Client: What is the target, and where does the binder sit?

Consultant: It is a histidine phosphatase family protein from Actinomycetota. The site is a mostly helical surface, rich in arginine, bordered by loops and a short stretch of strand.

Client: The target sequence is: MSEVPEGHKLYLARHGETDDNREPIRVQGFSDPPLNDTGRRQARELAARVEPLGLRSLWSSDLRRARLTAEIVGARLGLAVTLDPRLREANRGRWEGRLFVDIARECPDRYAAWRRAGDSFRFPEGESLREQSERVCDCLEAIRATSALPALVVCHGGSIRVALSERDPRGLDAFHEFEIPNVAVVPL

The starting design, a 68-residue minibinder, is: MFYYQPISGERVKIYQELEEKYPDELVDKFIERLDERGEGITSEEEFRKLVEEVLKEIEDLAEAENKN

Predicted complex (target, then binder):
Amino acid sequence: MSEVPEGHKLYLARHGETDDNREPIRVQGFSDPPLNDTGRRQARELAARVEPLGLRSLWSSDLRRARLTAEIVGARLGLAVTLDPRLREANRGRWEGRLFVDIARECPDRYAAWRRAGDSFRFPEGESLREQSERVCDCLEAIRATSALPALVVCHGGSIRVALSERDPRGLDAFHEFEIPNVAVVPL
Amino acid sequence: MFYYQPISGERVKIYQELEEKYPDELVDKFIERLDERGEGITSEEEFRKLVEEVLKEIEDLAEAENKN
């Protein structure tokens, strides 16, 4: 059983699986796919894993996959969900809904830039990673300052990676160093 | 900072009540149906009507399972 370390004030969790997370993997940003059957099961398992933490509040991105994950957790823990769109995955613009393998083949230079990440990377017609980092970290600071703690924040792989990058001396150059599987729990 | 949760908070309360009464499989069907049919609803009246419809469907499924 994977244990989540106690004693932190914030815990970030990635939403449960959607069909776009299954191979072949499609880009999800502001696009709004729901959880699939596996994702709902994962959300129940997440609730069990975080129950010992004594959570006092529960927050989520307003995108359906995060919201549904958080609502399932909240039902098990007796916690209301507060939604905040600052917690969303990056707006991935023209990449939304496309297969990653197709992007790598059709746009190899932009895909390579994505694999490097960093302050200057911007999804075509979407957000930069810096822009996502600013809104996510602003939200997390507000949660830490104003909410009942410890808090669980259900969000996305990119949301968690930018939060972790801000604590890493390499900044956003570390973005891809963090492995964040569905329903991973990351103490902050 | 902006927070908007009136329909989301109500969904959590409903799910919690159903989990006390029904197995996970039926609660999952309720969640799925409410989410699929409720996309874009922002009116409390529309939401409550949909909840009643989906809840009746789940209650009917639960009765069928009890008789089998």

How do they meet?

Consultant: The binder's N-terminal loop lies near target T82, its first helix runs past target E71 and A75, and its second helix presents acidic side chains to target R40, R44, R64, R67 and R76. All structures and outcomes here come from computation, not measurement. Each variant is compared with the reference, the best design so far, and substitutions always refer to the binder.

Client: Good or bad for binding: E19W, E32V and E36P together?

Consultant: Bad, by prediction. Binder E19 and E32 form salt bridges with target R76 and R40, while E36 only grazes R64. The variant has no reliable pose. Removing acids opposite arginines could hurt, as could a proline within a helix, but the causes cannot be separated.

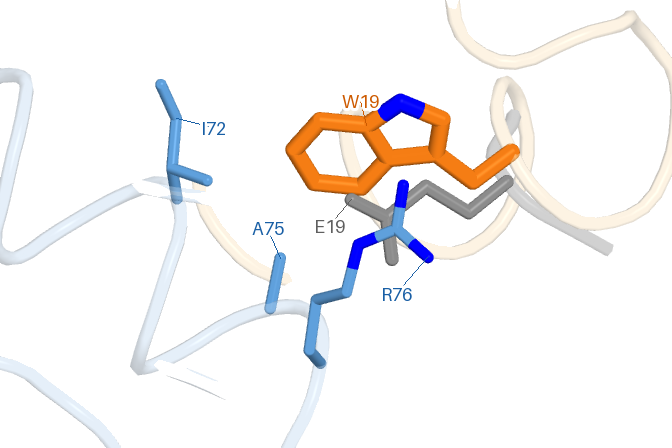
E19W beside target I72, A75 and R76, with the old side chain gray, the new one orange and the target's residues blue. In every panel, a dashed line is a polar contact in that particular model; some don't hold up in repeat predictions, and the text doesn't count them.

Client: Does Y15N make the binder–target association less stable?

Consultant: Yes, the predicted association becomes less stable. Binder Y15, in the first helix, rests against target E71, and with asparagine the binder cannot be placed confidently. A small polar side chain probably cannot replace the ring's broad packing surface.

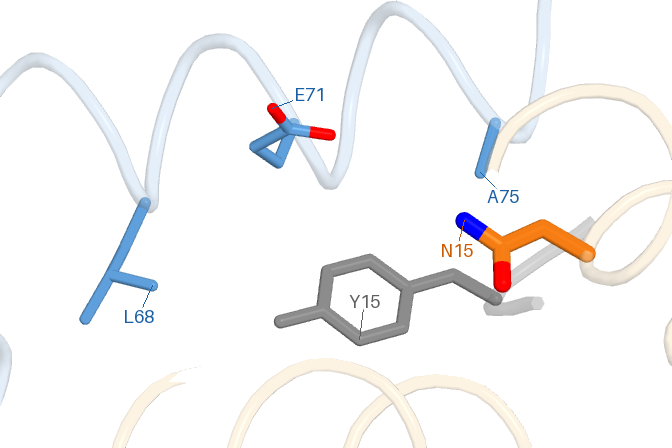
Y15N near target L68, E71 and A75.

Client: Consider V12R with E32V. Does it raise, lower, or preserve binding?

Consultant: It lowers predicted binding and leaves the pose uncertain. Binder V12 nestles against target E71 and G74, where a long arginine may not fit. Valine at 32 also cannot form the salt bridge to target R40, so either could be responsible.

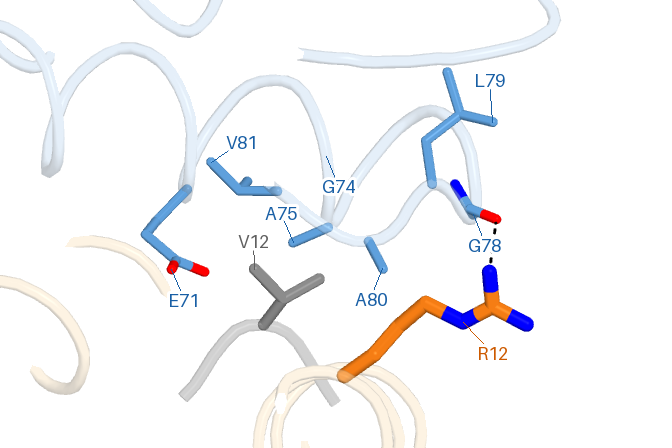
V12R with target E71, G74, A75 and G78 through V81.

Client: Quick sanity check on D24E: gain, loss, or wash?

Consultant: A predicted wash, so the starting design stays the reference. Binder D24, in the second helix, pairs with target R44 and R76. Glutamate keeps the charge on a longer arm, though the pose is too uncertain to say whether those bridges survive.

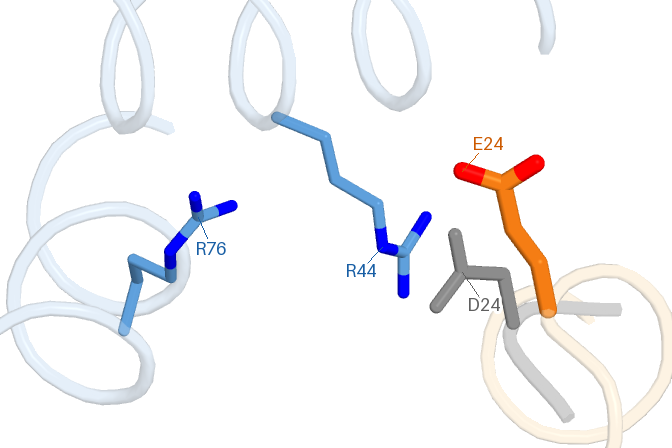
D24E beside target R44 and R76.

Client: Does Y15M with D35Q improve binding, or is it a liability?

Consultant: It is a predicted liability, with no dependable pose. Methionine removes the binder's ring from target E71, and glutamine neutralizes D35, which bridges target R64 and R67 and touches L68. Given Y15N, the missing ring may be explanation enough.

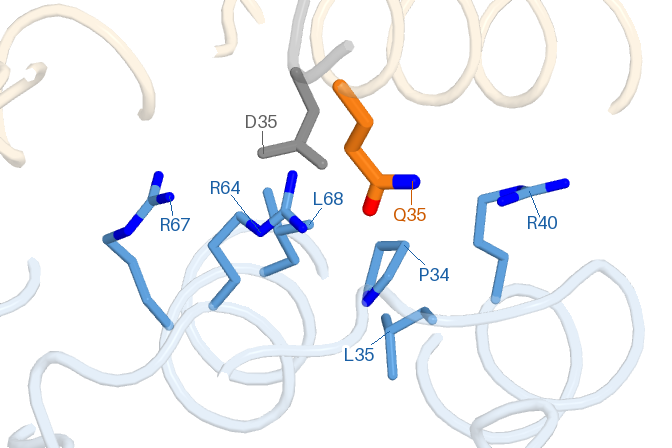
D35Q among target P34, L35, R40, R64, R67 and L68.

Client: What happens when the binder carries F2Y, Q5Y and Y15R?

Consultant: Predicted binding deteriorates. In the binder's loop, F2 only brushes target D84 and P85, while Q5 hydrogen-bonds to T82. No trustworthy pose shows what the tyrosines do instead. Binder Y15 is replaced again, so the loop substitutions are not necessarily at fault.

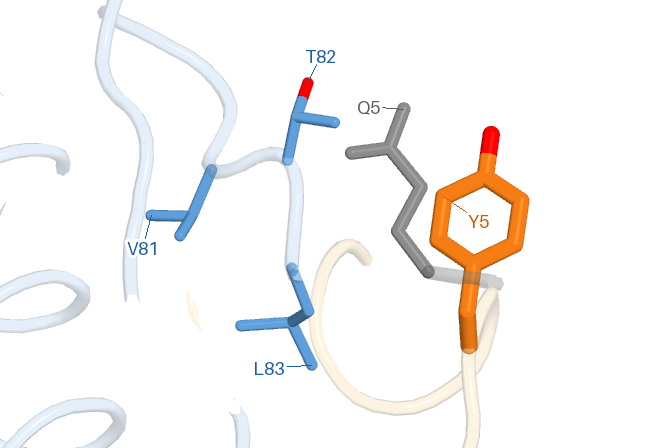
Q5Y near target V81, T82 and L83, with the variant laid onto the earlier design's pose.

Client: Good or bad for binding: V12L, Y15A and Q16N?

Consultant: Bad, the prediction says, and the placement is unresolved. These first-helix positions pack against target E71, G74 and A75. Enlarging one side chain while shortening the others plausibly spoils the fit, although losing Y15 could account for it alone.

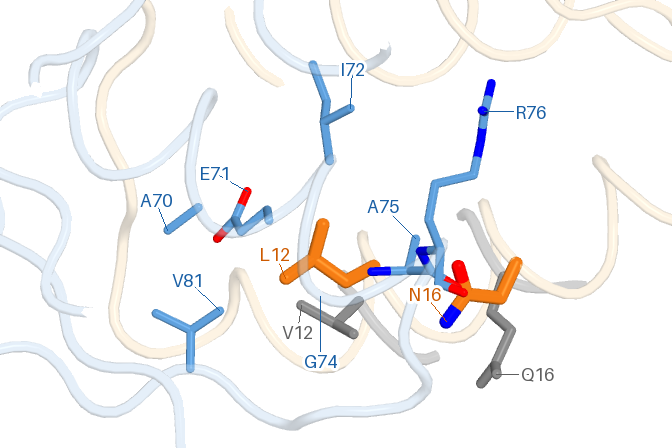
V12L and Q16N facing target A70, E71, I72, G74, A75, R76 and V81.

Client: Does Q5E make the association less stable?

Consultant: No, the predicted association becomes far more stable, and this variant becomes the reference. Binder Q5 hydrogen-bonds to target T82, whereas E5 merely skims L83. Binder F2 now packs against target W59 and T82 and makes a backbone hydrogen bond to D84. Meanwhile binder M1 leaves target R86, Y3 leaves T82, and V12 leaves G74. The gain may come from the loop settling differently, since the glutamate itself contributes little contact.

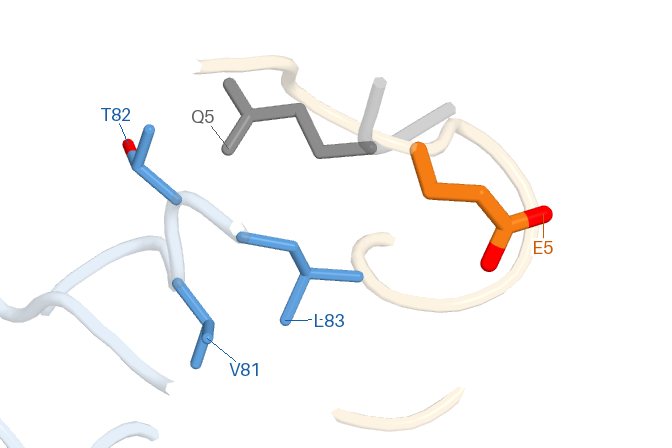
Q5E beside target V81, T82 and L83.

Client: Consider R11N with E32W. Does it raise, lower, or preserve binding?

Consultant: It lowers predicted binding sharply, and no convincing pose emerges. Binder R11 bridges to target E71, and binder E32 to target R40. Neither replacement is charged, so each helix gives up a salt bridge. That likely outweighs any relief from the like charges nearby, target R67 and D37.

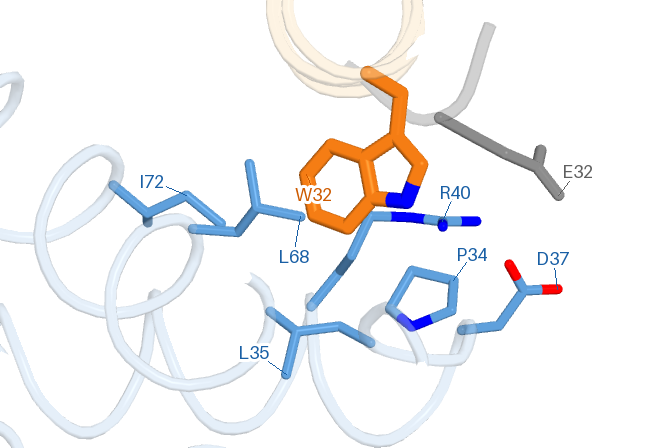
E32W among target P34, L35, D37, R40, L68 and I72.

Client: Quick sanity check on R11K with Q16F: gain, loss, or wash?

Consultant: A large predicted loss, without a settled pose. Lysine keeps the charge facing target E71 but lacks arginine's flat, forked hydrogen-bonding group. Phenylalanine adds bulk where binder Q16 meets target A75. Either might disturb the first helix.

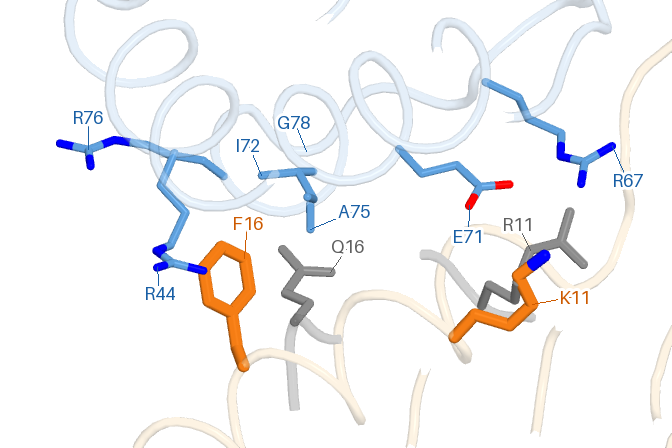
R11K and Q16F with target R44, R67, E71, I72, A75, R76 and G78.

Client: Do S8K, E19L and E36D improve binding, or are they a liability?

Consultant: They improve predicted binding, and all join Q5E in the reference. Binder position 8 gives up its hydrogen bond to target E71 and lightly touches A80, V81 and T82. L19 trades a salt bridge with target R76 for packing on A75 and R76, whose side chain has a nonpolar stem that can suit leucine. D36 forms a salt bridge with target R64, which E36 hardly reached.

The pose also shifts: binder V12 gains target G78 and A80, M1 meets L83, and F2 loses its recently gained contacts. No single substitution can take the credit.

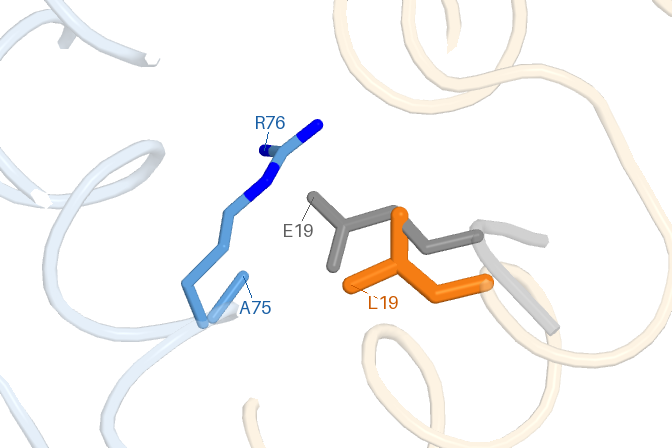
E19L beside target A75 and R76.

Client: What happens when the binder carries D35S?

Consultant: Predicted binding stays about level, so the reference stands. Binder D35 packs on target R67 and L68 and forms a salt bridge with R67; serine offers that arginine a hydrogen bond instead. Binder E39 picks up a bridge to R67 and I31 meets target E71, while M1 leaves L83. The neighboring acid may make up for the missing charge.

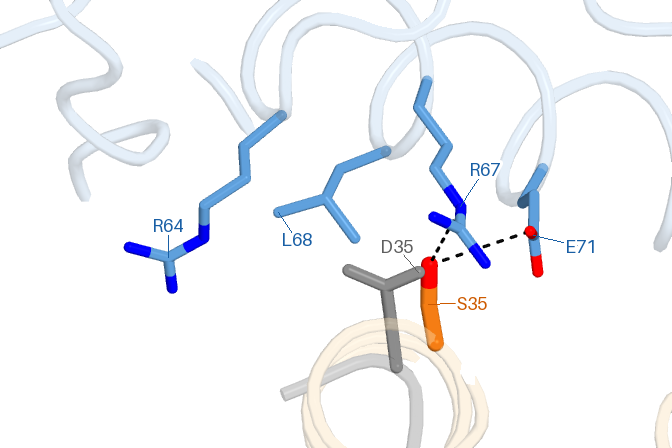
D35S with target R64, R67, L68 and E71.

Client: Good or bad for binding: V27A with K29D?

Consultant: Bad, as modelled. Neither second-helix position touches the target consistently, before or after, yet binder M1 loses target L83 and D35 loses L68. Direct contacts do not explain this; the substitutions may alter how the binder supports its own helices.

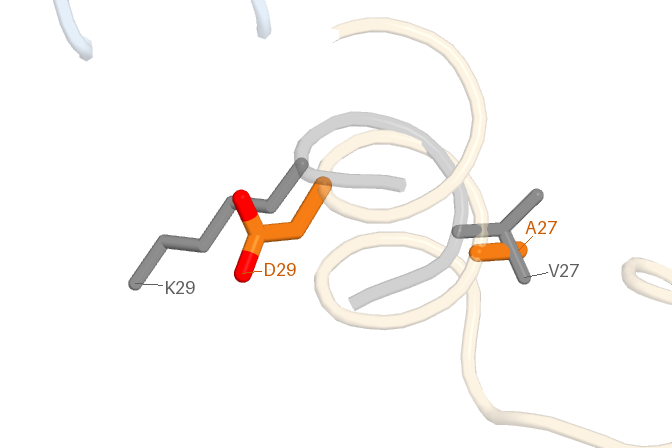
V27A and K29D, with no target residue close enough to be drawn.

Client: Do Y15R, D28L and D36E make the association less stable?

Consultant: Yes, much less stable by prediction, with no credible pose. In the reference, binder Y15 covers target A75, D28 bridges R44 and R76 while touching I72, and D36 bridges R64. Leucine cannot pair with arginines, and glutamate restores the side chain that earlier hardly met R64. With the ring also gone, the blame cannot be divided.

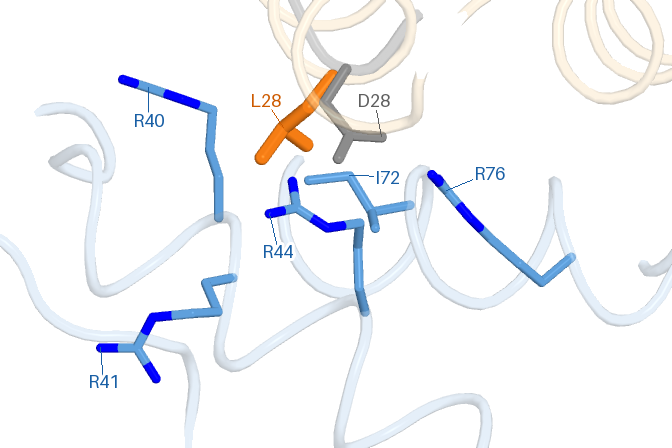
D28L near target R40, R41, R44, I72 and R76, with the variant laid onto the earlier design's pose.

Client: Consider K8H, Q16L and D28A. Do they raise, lower, or preserve binding?

Consultant: They lower predicted binding greatly, and the pose becomes unreliable. Binder K8 makes only light contact, but Q16 now hydrogen-bonds to the backbone of target A75, which leucine's side chain cannot do. Alanine cannot keep D28's bridges to target R44 and R76. Those polar losses are the likelier causes.

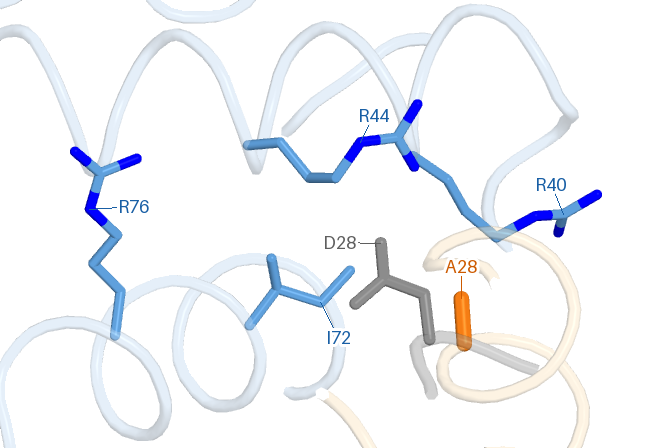
D28A with target R40, R44, I72 and R76.

Client: Quick sanity check on V12E with E32W: gain, loss, or wash?

Consultant: A heavy predicted loss, with the placement in doubt. Binder V12 sits against target G78, L79 and A80, a nonpolar stretch that offers glutamate no countercharge. Binder E32 bridges target R40 and R64 and touches L68, and tryptophan cannot supply that charge. Both substitutions look mismatched, though neither is isolated.

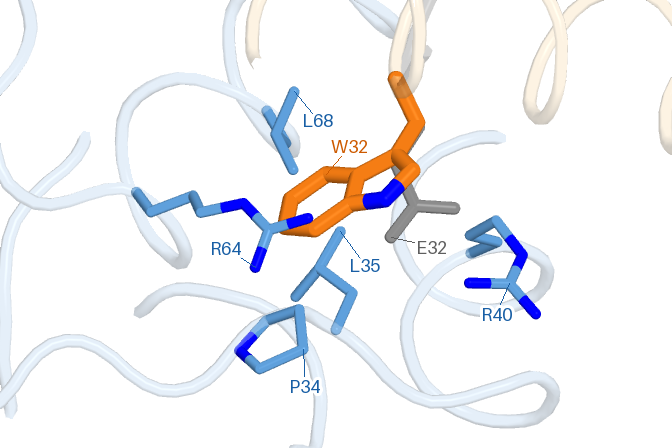
E32W near target P34, L35, R40, R64 and L68, with the variant laid onto the earlier design's pose.

Client: Does D24S improve binding, or is it a liability?

Consultant: Neither; it is predicted to be neutral and is not kept. Binder D24 touches target R44 and bridges R76, while serine hydrogen-bonds to R76. Together with D24E, this suggests a polar partner suffices here, perhaps because binder D28 already serves both arginines.

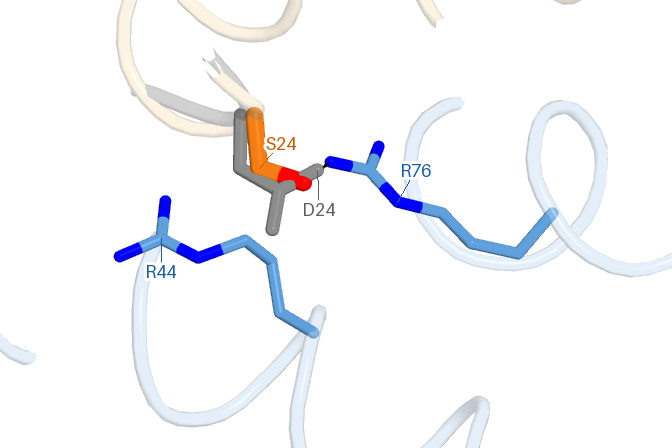
D24S beside target R44 and R76.

Client: What happens when the binder carries M1Q and E20K?

Consultant: Predicted binding improves, and both are kept. Binder M1 rests on target L83, but Q1 has no lasting contact, and neither residue at position 20, in the first helix, has any. Binder Y4 now packs on target L83 and R67 and hydrogen-bonds to R67. Removing methionine may free that spot for tyrosine, though E20K could also contribute indirectly.

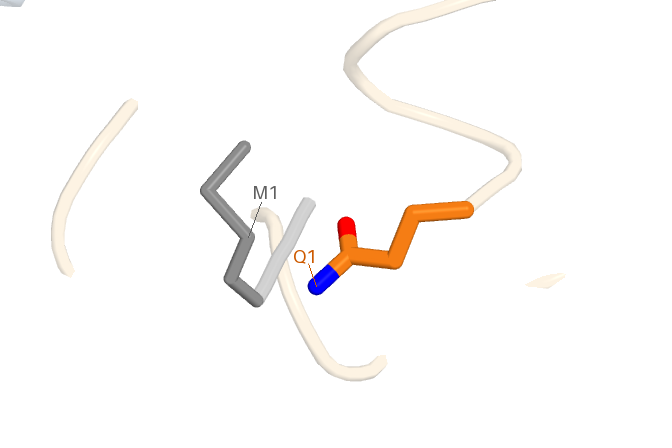
M1Q, with the old binder laid onto the new pose and no target residue close enough to be drawn.

Client: Which design comes out best overall?

Consultant: The one carrying M1Q, Q5E, S8K, E19L, E20K and E36D. Its modelled interface is confident, and its predicted binding is far better than the start's. Its sequence is: QFYYEPIKGERVKIYQELLKKYPDELVDKFIERLDDRGEGITSEEEFRKLVEEVLKEIEDLAEAENKN

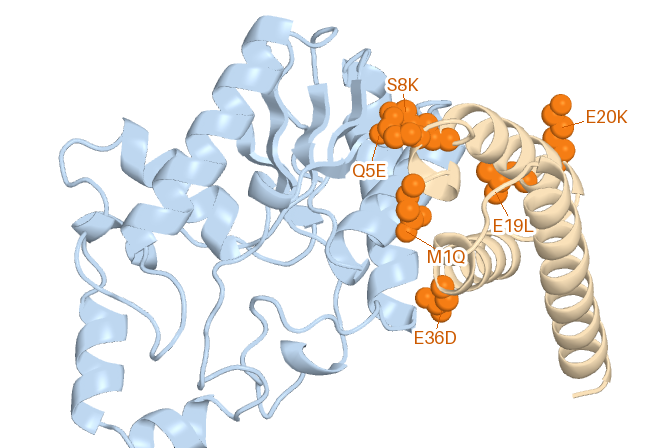
The whole final complex, with the target pale blue, the binder pale orange and side chains that differ from the start as orange spheres.

Client: So what does this target want from a binder?

Consultant: The predictions favor acids on the binder's second helix facing the target's arginines: D28 to R44 and R76, E32 to R40, and D36 to R64. Binder positions 24 and 35 are more forgiving, each accepting a serine that hydrogen-bonds to an arginine.

On the first helix they favor close packing with polar anchors: compact V12 on target G78 through A80, aromatic Y15 on A75, and L19 on A75 and R76, with R11 bridging to E71, Q16 bonding to the A75 backbone, and K8 reaching A80 and T82. The binder's loop fares best with glutamate at 5 and with Y4 against target R67 and L83.

They argue against replacing binder Y15, putting nonpolar residues at 28 or 32, adding bulk or charge at 12, and disturbing R11 or Q16. Apart from Y15, those warnings rest on combined substitutions and are less certain. Nor do they favor treating positions away from the interface as free to change, since V27A with K29D weakens predicted binding without touching the target.